Researcher: The target is the retrovirus-related Pol polyprotein from transposon TNT 1-94.

Target sequence: MEDCKPVLTPLAVGSKLSELHSEDDNEDTNFPFRELIGALMYVAVGTRPDISHAVSILSQFSNCYRKKHCTAAKRVLRYLKGTIDKKLIYRKNQDNLTCYVDADWANCEIDRRSYTGSTFILSGAAFSWESRKQRTVALSSTEAEYMALSDASKEAVFLIGYLKELGFQSLANVVVFNDNQGAGKLTENSVYHARSKHIDVRYHFIRDAVKKHPIKILYLPTEKMIADVLTKALPKENHDRFLSCPVDEEPNVADDLHYELTSPVLQFGERCTNRDYIRIIFNAYNS

Starting minibinder: MTREEILLHAAIAFLRALRFYRRLHGDLDEEELREAFRQFKAQLKKIRDAKNGVEIVVDLPNYRIIVEIDESDDGETVTTRIRIFRK

Predicted starting complex, target first:
């Protein structure tokens, strides 16, 4: 590890985690990178959407990691230690089910693939979220956002169905916010000619989903897009702001998005049902 | 909190647990998913009638999922605990 100063974001802005020349890259052969990423993934998927993008990026290097990837993984752990009290807190008075979708076009410097980020909010906190590298190359920011909207629409259909099955018909509808007006209009327009078959299939899926299910796609100004935390590294101010202010209101509204590092059962130390993951994290940090 | 609010938060926690499982271990097949929903729904009456904290147990062939729901002292917020045990 390094000095005692707190780490305030999980991924440094401007980090260049692309593969390096071999002379840069003698990682400590005893460093358990894969084990640490597995443990971080467990936390990211379970209770910590705020580290999801950092962990998603780092997981790409499980077979080709270098010292800088190990340093970045340790940074995520230090961030978690400094924010151990953050947790997902659901309020008794809830807004409607909402989804926030963003794409960071051409994020990867090597293959120019974009990142998708989405989060579904109910009762004041996220309960479904994802940060994922897109499987194909988008040729514009509008296409990247459209692909992200397609993925989010699939999840929306599942969640609507699940809420109905559980007896919550009045909540079985969703507003999906995006910050690209071009992508939003494409989901409503019957006259769109996709440049490739896989884009065309996604286009038809979104239109069918919106037509057949209670899904609305609405515009949200970029400065209010909380899904940005899932698609890119953010400066501390932006990172904190997007995690503390769910959208449809002014930034100073009291509705809080809190993250729990672990539930009381999954906290560091004694209470985790996955004690092996905690032990792996501590062992990896012990340098 | 009202009983309907408690049921909603139980459903949120259950859906989080299913998502958590799916993301870490892959999709449940259709039969397993149907069984998970059946077990949860069978517990809804108990949850609706509970006067104190809520615990939900979903038993799948390879995993047991336990969801616990804790209401804050002022009744304005809810936190959840999700435990997944490998059998």
């Amino acid at each position: 590890m390094e000095d005692c100063k707190p780490v305030l974001t999980p991924l440094a802005v401007g980090s260049k985690l692309s593969e390096l020349h071999s002379e840069d890259d003698n990682e400590d052969t005893n460093f358990p990178f894969r084990e640490l990423i597995g443990a971080l993934m467990y936390v990211a998927v379970g209770t910590r959407p705020d580290i999801s993008h950092a962990v998603s990026i780092l997981s790409q290097f499980s077979n080709c990691y270098r010292k800088k990837h190990c340093t970045a993984a340790k940074r995520v752990l230090r961030y978690l230690k400094g924010t151990i009290d953050k947790k997902l807190i659901y309020r008794k008075n809830q807004d409607n089910l909402t989804c926030y979708v963003d794409a960071d076009w051409a994020n990867c410097e090597i293959d120019r693939r974009s990142y998708t980020g989405s989060t579904f909010i109910l009762s004041g906190a996220a309960f479904s979220w994802e940060s994922r590298k897109q499987r194909t190359v988008a040729l514009s920011s509008t296409e990247a956002e459209y692909m992200a909207l397609s993925d989010a629409s699939k999840e929306a259909v599942f969640l609507i169905g699940y809420l109905k099955e559980l007896g919550f018909q009045s909540l079985a509808n969703v507003v999906v916010f995006n910050d690209n007006q071009g992508a939003g209009k494409l989901t409503e327009n019957s006259v769109y000619h996709a440049r490739s078959k896989h884009i065309d299939v996604r286009y038809h899926f979104i239109r069918d989903a919106v037509k057949k299910h209670p899904i609305k796609i609405l515009y949200l100004p970029t400065e209010k897009m909380i899904a940005d935390v899932l698609t890119k590294a953010l400066p501390k101010e932006n990172h904190d702001r997007f995690l503390s202010c769910p959208v449809d209101e002014e930034p100073n509204v009291a509705d809080d998005l809190h993250y729990e590092l672990t539930s009381p059962v999954l906290q560091f130390g004694e209470r985790c049902t996955n004690r092996d993951y905690i032990r792996i994290i501590f062992n990896a940090y012990n340098s | 909190m009202t009983r309907e609010e408690i049921l909603l938060h139980a459903a949120i926690a259950f859906l989080r647990a299913l998502r958590f499982y799916r993301r870490l271990h892959g999709d449940l097949d259709e039969e397993e998913l149907r069984e998970a929903f059946r077990q949860f729904k069978a517990q809804l009456k108990k949850i609706r009638d509970a006067k104190n904290g809520v615990e939900i147990v979903v038993d799948l062939p390879n995993y047991r999922i336990i969801v616990e729901i804790d209401e804050s002292d002022d009744g304005e917020t809810v936190t959840t605990r999700i435990r997944i045990f490998r059998k």

Modeller: Every structure and binding outcome here is computed, and none is measured.

Researcher: Consider R16P with R83K in the binder. Does the pair raise, lower or preserve predicted binding?

Modeller: Lowers it, so the starting design remains the template. In helix 1, Arg16 hydrogen-bonds to the target's Gly46 backbone and rests against its Phe127. Proline only touches Gly46, and the binder sits differently. Position 83 has no lasting contact, so the likelier culprit is proline, which cannot donate that bond and tends to disrupt helices.

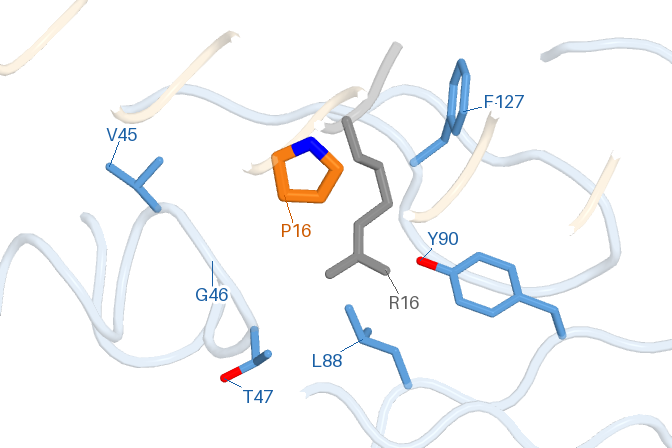
R16P near target Gly46 and Phe127, with the old side chain gray, the new one orange and target residues blue. Each close-up shows one of several predicted models, with close polar atoms joined by dashes; only those that persist from model to model count as bonds in the text.

Researcher: True or false: F37L with T77V would boost affinity.

Modeller: False; predicted affinity stays level, and the template stands. In helix 2, the smaller Leu37 keeps target Tyr162 and Glu165 but loses Leu166, apparently a tolerable trim. Loop position 77 stays off the target.

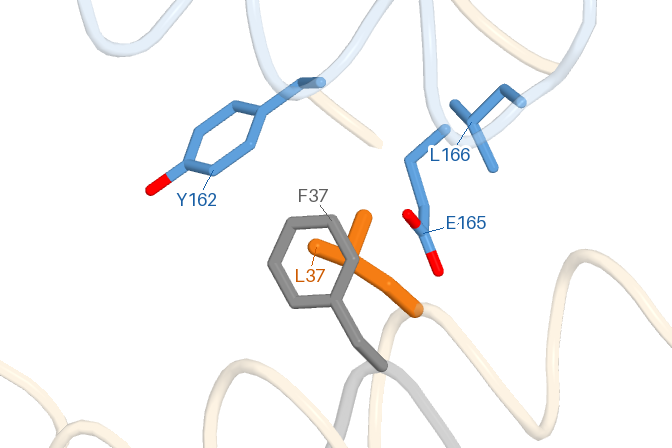
F37L beside target Tyr162, Glu165 and Leu166.

Researcher: Pick the word for the F20I, T79H mutant's binding: stronger or weaker?

Modeller: Stronger, by prediction, and it becomes the template. Ile20 keeps target Val45 and Gly46 while trading Tyr42 for Leu257. In strand 3, His79 reaches target Val253, where threonine had no steady partner. The binder shifts, bringing its Leu7 onto target Phe168. Added nonpolar contact may help, but neither change can be credited alone.

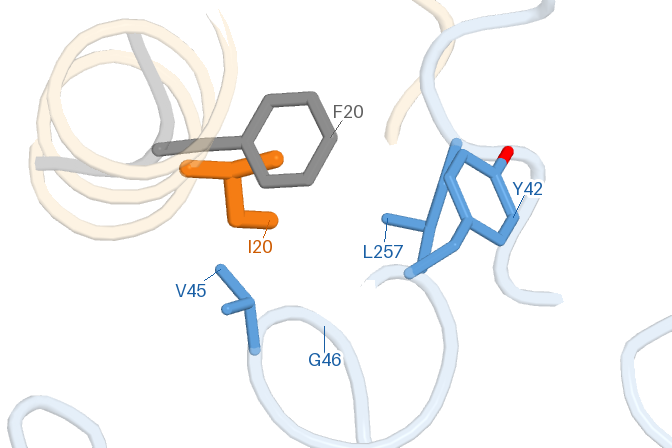
F20I among target Tyr42, Val45, Gly46 and Leu257.

Researcher: Consider L7R with F85K. Is binding raised, lowered or preserved?

Modeller: Preserved, in the model, so neither is kept. Arg7 only brushes target Phe168, where leucine sat snugly. Position 85 swaps a glancing contact with target Arg271 for one with Gly269. Both sites seem peripheral enough to accept a charge.

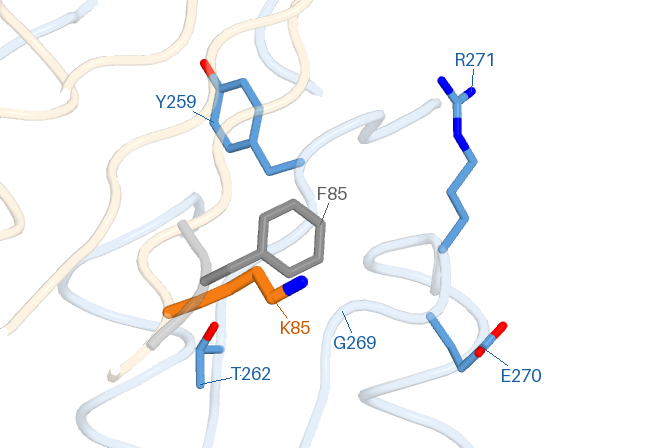
F85K near target Gly269 and Arg271.

Researcher: True or false: S72R with R81F would improve affinity.

Modeller: False; modelled affinity is about equal, and the template stays. Arg81 grazes target Asp256, whereas phenylalanine lies against target Arg271, without evident benefit. Loop position 72 has no stable partner either way.

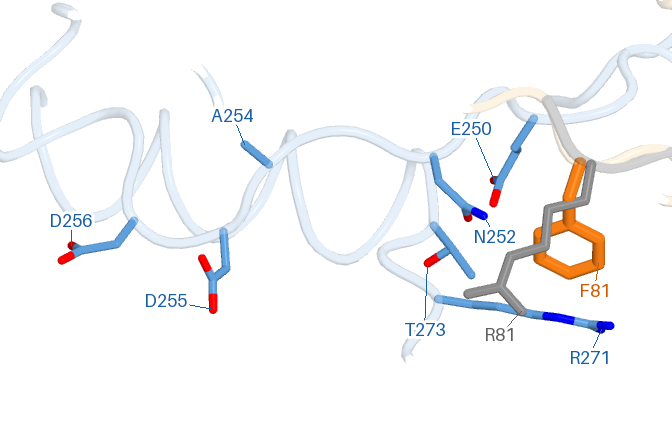
R81F near target Asp256 and Arg271.

Researcher: Stronger or weaker for L15K with T80L?

Modeller: Predicted stronger, making this the new template. Leu15 touches target Phe127, Tyr162 and Leu166. Lysine loses Leu166 but adds Phe158, Leu159, a salt bridge to Glu155 and a hydrogen bond from its backbone to Tyr162. Its long carbon chain plausibly suits the greasy patch while its tip reaches the acid, which binder Arg22 releases. Position 80 goes from skimming target Asp255 to resting on Tyr90, so it may share the credit.

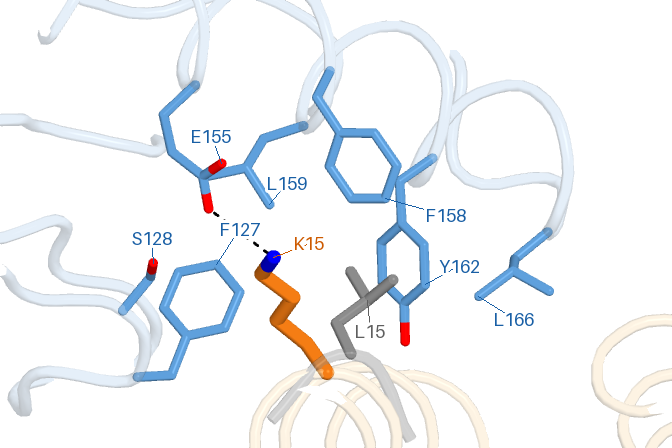
L15K among target Phe127, Glu155, Phe158, Leu159 and Tyr162.

Researcher: Does R19H with P61R raise, lower or preserve binding?

Modeller: Preserves it, as computed, leaving the template unchanged. Arg19 hydrogen-bonds to the backbones of target Val45 and Trp129. The shorter histidine keeps only the Trp129 bond, which may suffice. Loop position 61 stays out of the interface.

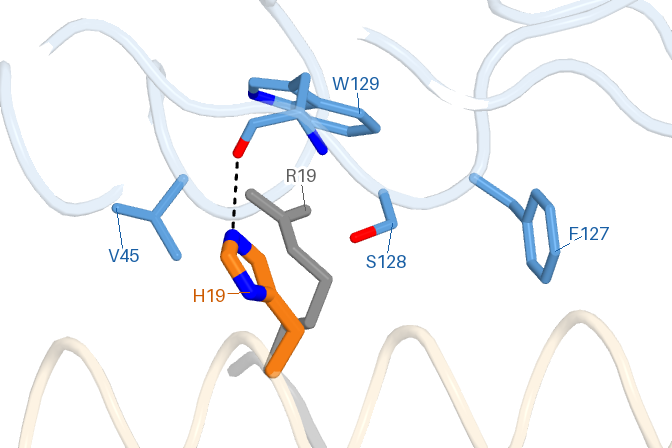
R19H beside target Val45, Ser128 and Trp129.

Researcher: True or false: H9L with T77V would boost affinity.

Modeller: False; predicted affinity goes down, and both are dropped. His9 nestles against target Tyr90 and Lys92 and hydrogen-bonds to the Arg91 backbone. Leucine's side chain cannot make that bond and meets target Tyr259 instead. Position 77 moves from target Ile89 to Glu260 as the binder shifts. Losing a polar anchor is a plausible cause.

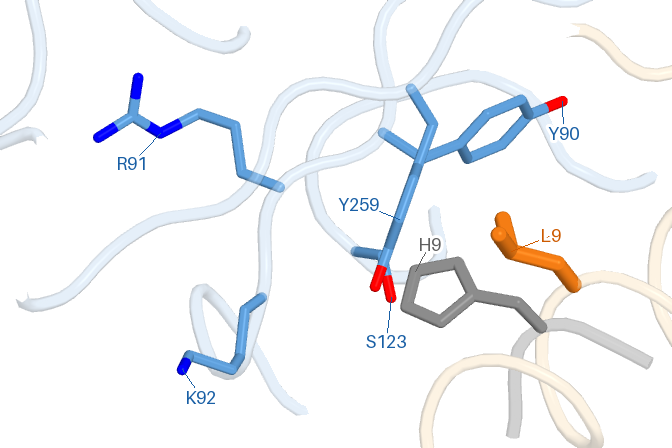
H9L with target Tyr90, Arg91, Lys92 and Tyr259.

Researcher: Pick the word for E71D with F85V: stronger or weaker?

Modeller: Neither; predicted binding is about equal, so the template holds. In strand 2, Asp71 retains the salt bridge to target Lys92 despite its shorter reach. Val85 gives up phenylalanine's contact with target Arg271, seemingly at little cost.

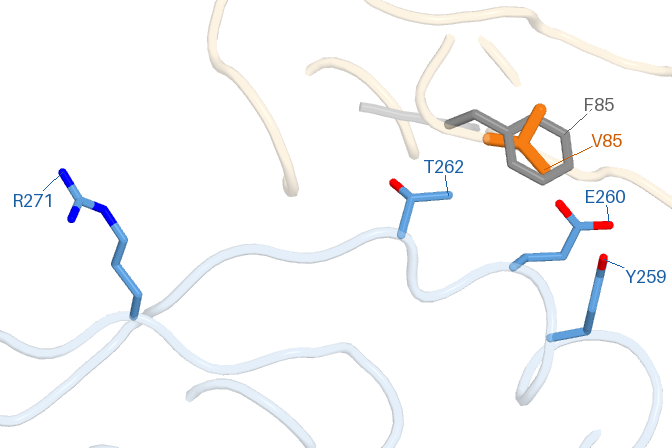
F85V near target Thr262 and Arg271.

Researcher: Consider H79I with R81W. Does binding rise, fall or hold?

Modeller: It falls sharply in the prediction, and the mutant is discarded. In the template, His79 has no steady contact and Arg81 only skims target His258. Ile79 and Trp81 engage target Glu260 and Arg271, but the binder shifts, losing hydrogen bonds from its Arg16 to target Tyr90 and its Glu76 to target Lys92. The new contacts may pull strand 3 out of place.

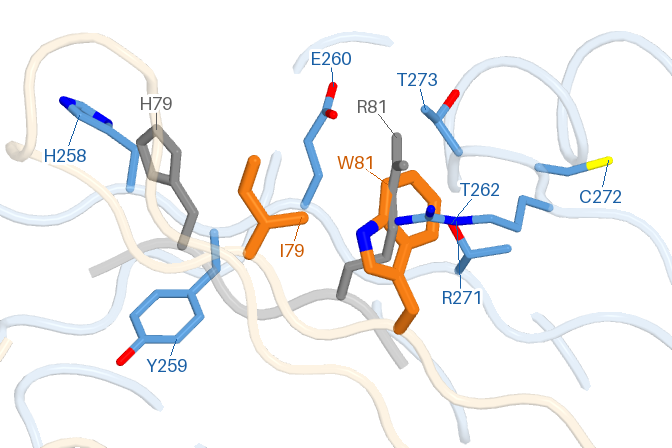
R81W and H79I near target His258, Glu260 and Arg271.

Researcher: True or false: V78A with I82V would increase affinity.

Modeller: False; computed affinity drops, so neither carries forward. Val78 and Ile82 pair backbone to backbone with target Tyr90 and His258. Ala78 pairs with target Asp256 instead, and Val82 merely touches Tyr259. Alanine favors strands less than valine does, which may unsettle the original pairing.

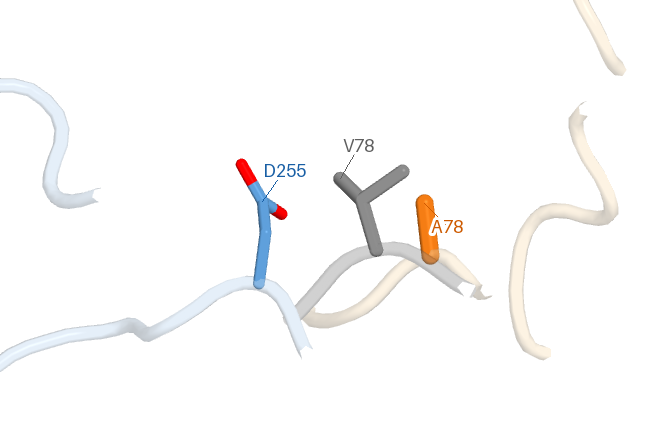
V78A near target Asp255, with the old binder laid onto the new pose.

Researcher: Is the M1W, F37V mutant stronger or weaker?

Modeller: Weaker, as modelled, and it is set aside. The terminal Trp1 extends methionine's contact with target Lys92 to Tyr90 and Arg91, but binder His9 loses its Arg91 bond. Val37 keeps target Tyr162 while losing Glu165 and Leu166. Crowding at one site or underfilling at the other could be responsible.

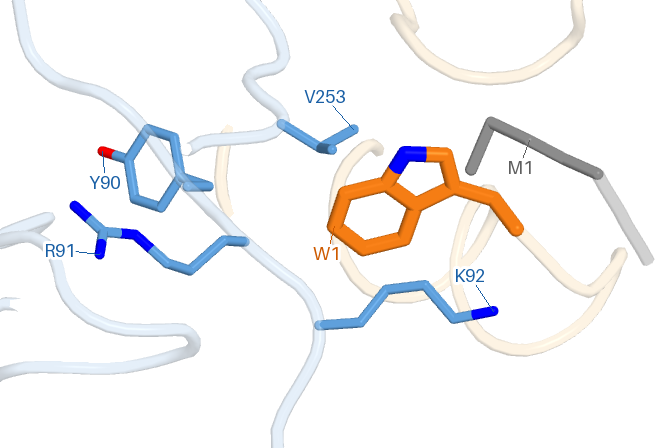
M1W beside target Tyr90, Arg91 and Lys92.

Researcher: Consider E5K with F85W. Is binding raised, lowered or preserved?

Modeller: Greatly lowered, by prediction, so the template stays. Glu5 lies against target Lys92, whereas Lys5 loses that contact, perhaps through charge repulsion. Trp85 leaves target Arg271, and binder His9 again loses its backbone partner. Valine at 85 loses Arg271 harmlessly, which points toward E5K, though tryptophan's bulk could also matter.

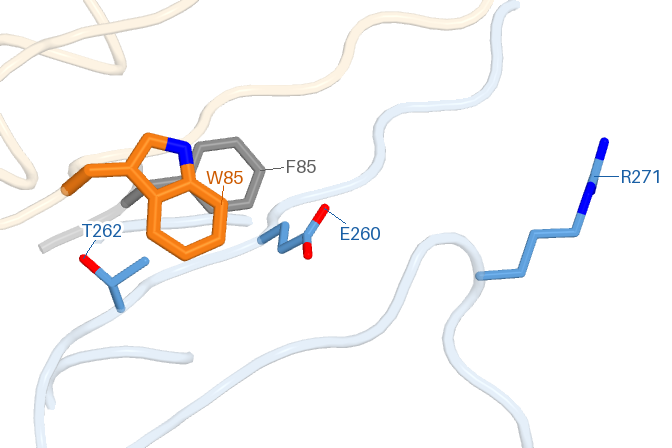
F85W near target Glu260, Thr262 and Arg271.

Researcher: True or false: R81E with R86E would boost affinity.

Modeller: False; expected affinity stays level, and neither is adopted. These strand 3 arginines only graze target His258 and Thr262, and the glutamates find no lasting partners. That may explain why charge reversal is tolerated, even though binder Ile82 loses its backbone bond.

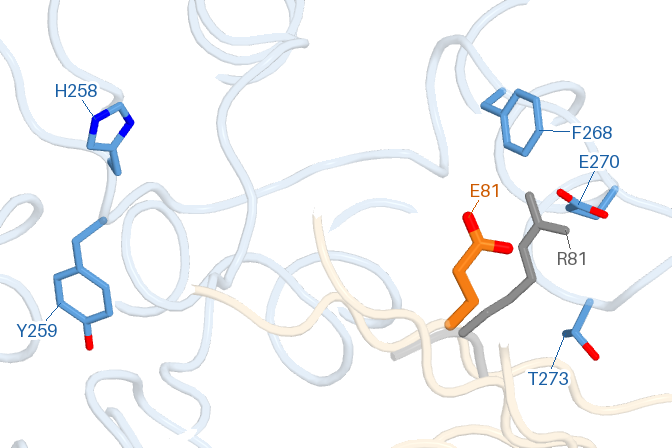
R81E near target His258 and Tyr259.

Researcher: Stronger or weaker for R48A with V78A?

Modeller: Predicted to be much weaker, so both are dropped. Ala78 loses valine's pairing with target Tyr90 and its contact with Lys92. Both mutants carrying V78A suffer, suggesting that valine matters. Loop position 48 has no steady contact either way, so its contacts cannot explain the larger fall.

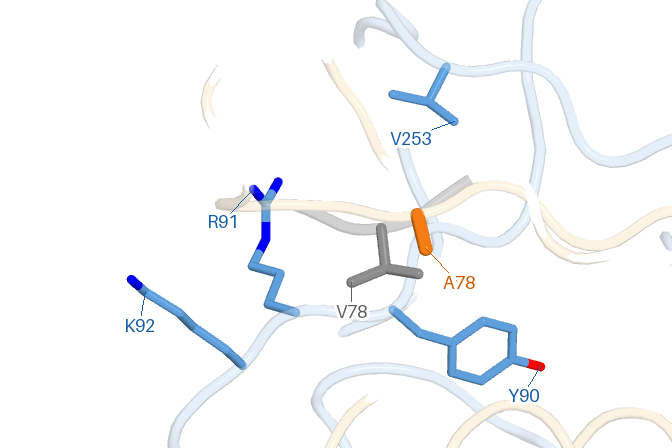
V78A near target Tyr90, Arg91 and Lys92.

Researcher: Does I20H with R86H raise, lower or preserve binding?

Modeller: Lowers it, in the model, and the template stands. His20 keeps isoleucine's contacts with target Tyr42 and Gly46, adding Val45, Tyr259 and a hydrogen bond to the Tyr42 backbone. His86 loses a faint touch on target Thr262. Burying a polar ring at 20 may cost more than it returns, and binder His9 and Val78 also slip off target Lys92.

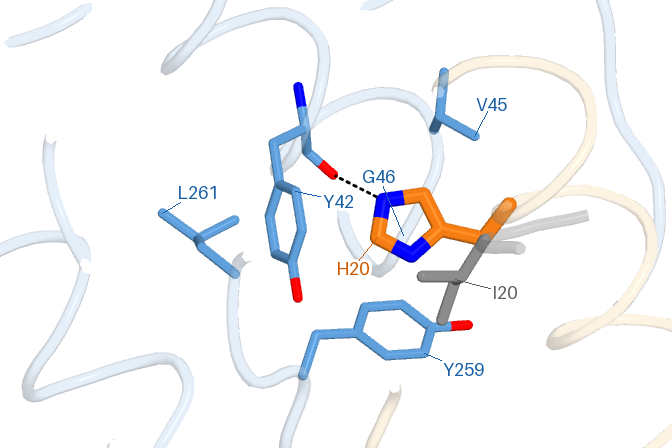
I20H among target Tyr42, Val45, Gly46 and Tyr259.

Researcher: Which design is best overall?

Modeller: The template carrying L15K, F20I, T79H and T80L, which has a confidently modelled interface and is predicted to bind better than the start.

Final sequence: MTREEILLHAAIAFKRALRIYRRLHGDLDEEELREAFRQFKAQLKKIRDAKNGVEIVVDLPNYRIIVEIDESDDGETVHLRIRIFRK

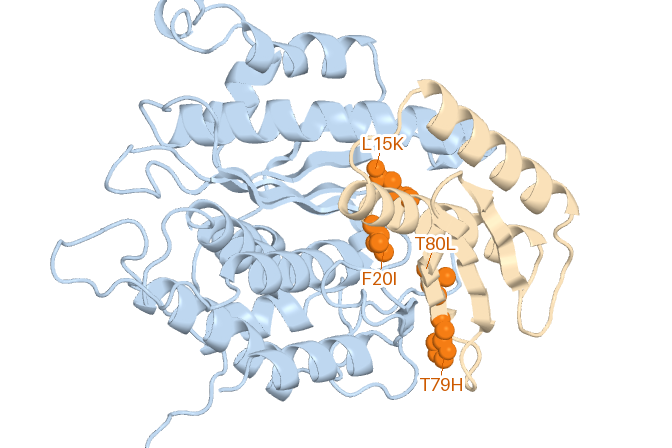
The final complex, with the target pale blue, the binder pale orange and side chains that differ from the start as orange spheres.

Researcher: What does this target want from a binder?

Modeller: The predictions favor a helix laying nonpolar Leu8 and Ile12 across target Leu122, Phe127 and Phe168, with isoleucine at 20 beside target Tyr42. Polar anchors surround them: Lys15 reaches target Glu155, while His9 and Arg16 bond to the target's backbone. Position 19 accepts arginine or histidine, and position 37 phenylalanine or leucine.

They also favor Val78 and Leu80 holding strand 3 against target Tyr90, and acidic residues at 5 and 71 near target Lys92. Since the changes come in pairs, the warnings are tentative: avoid proline at 16, alanine at 78, lysine at 5, leucine at 9, histidine at 20 and tryptophan at the edges, where extra contacts can displace existing ones.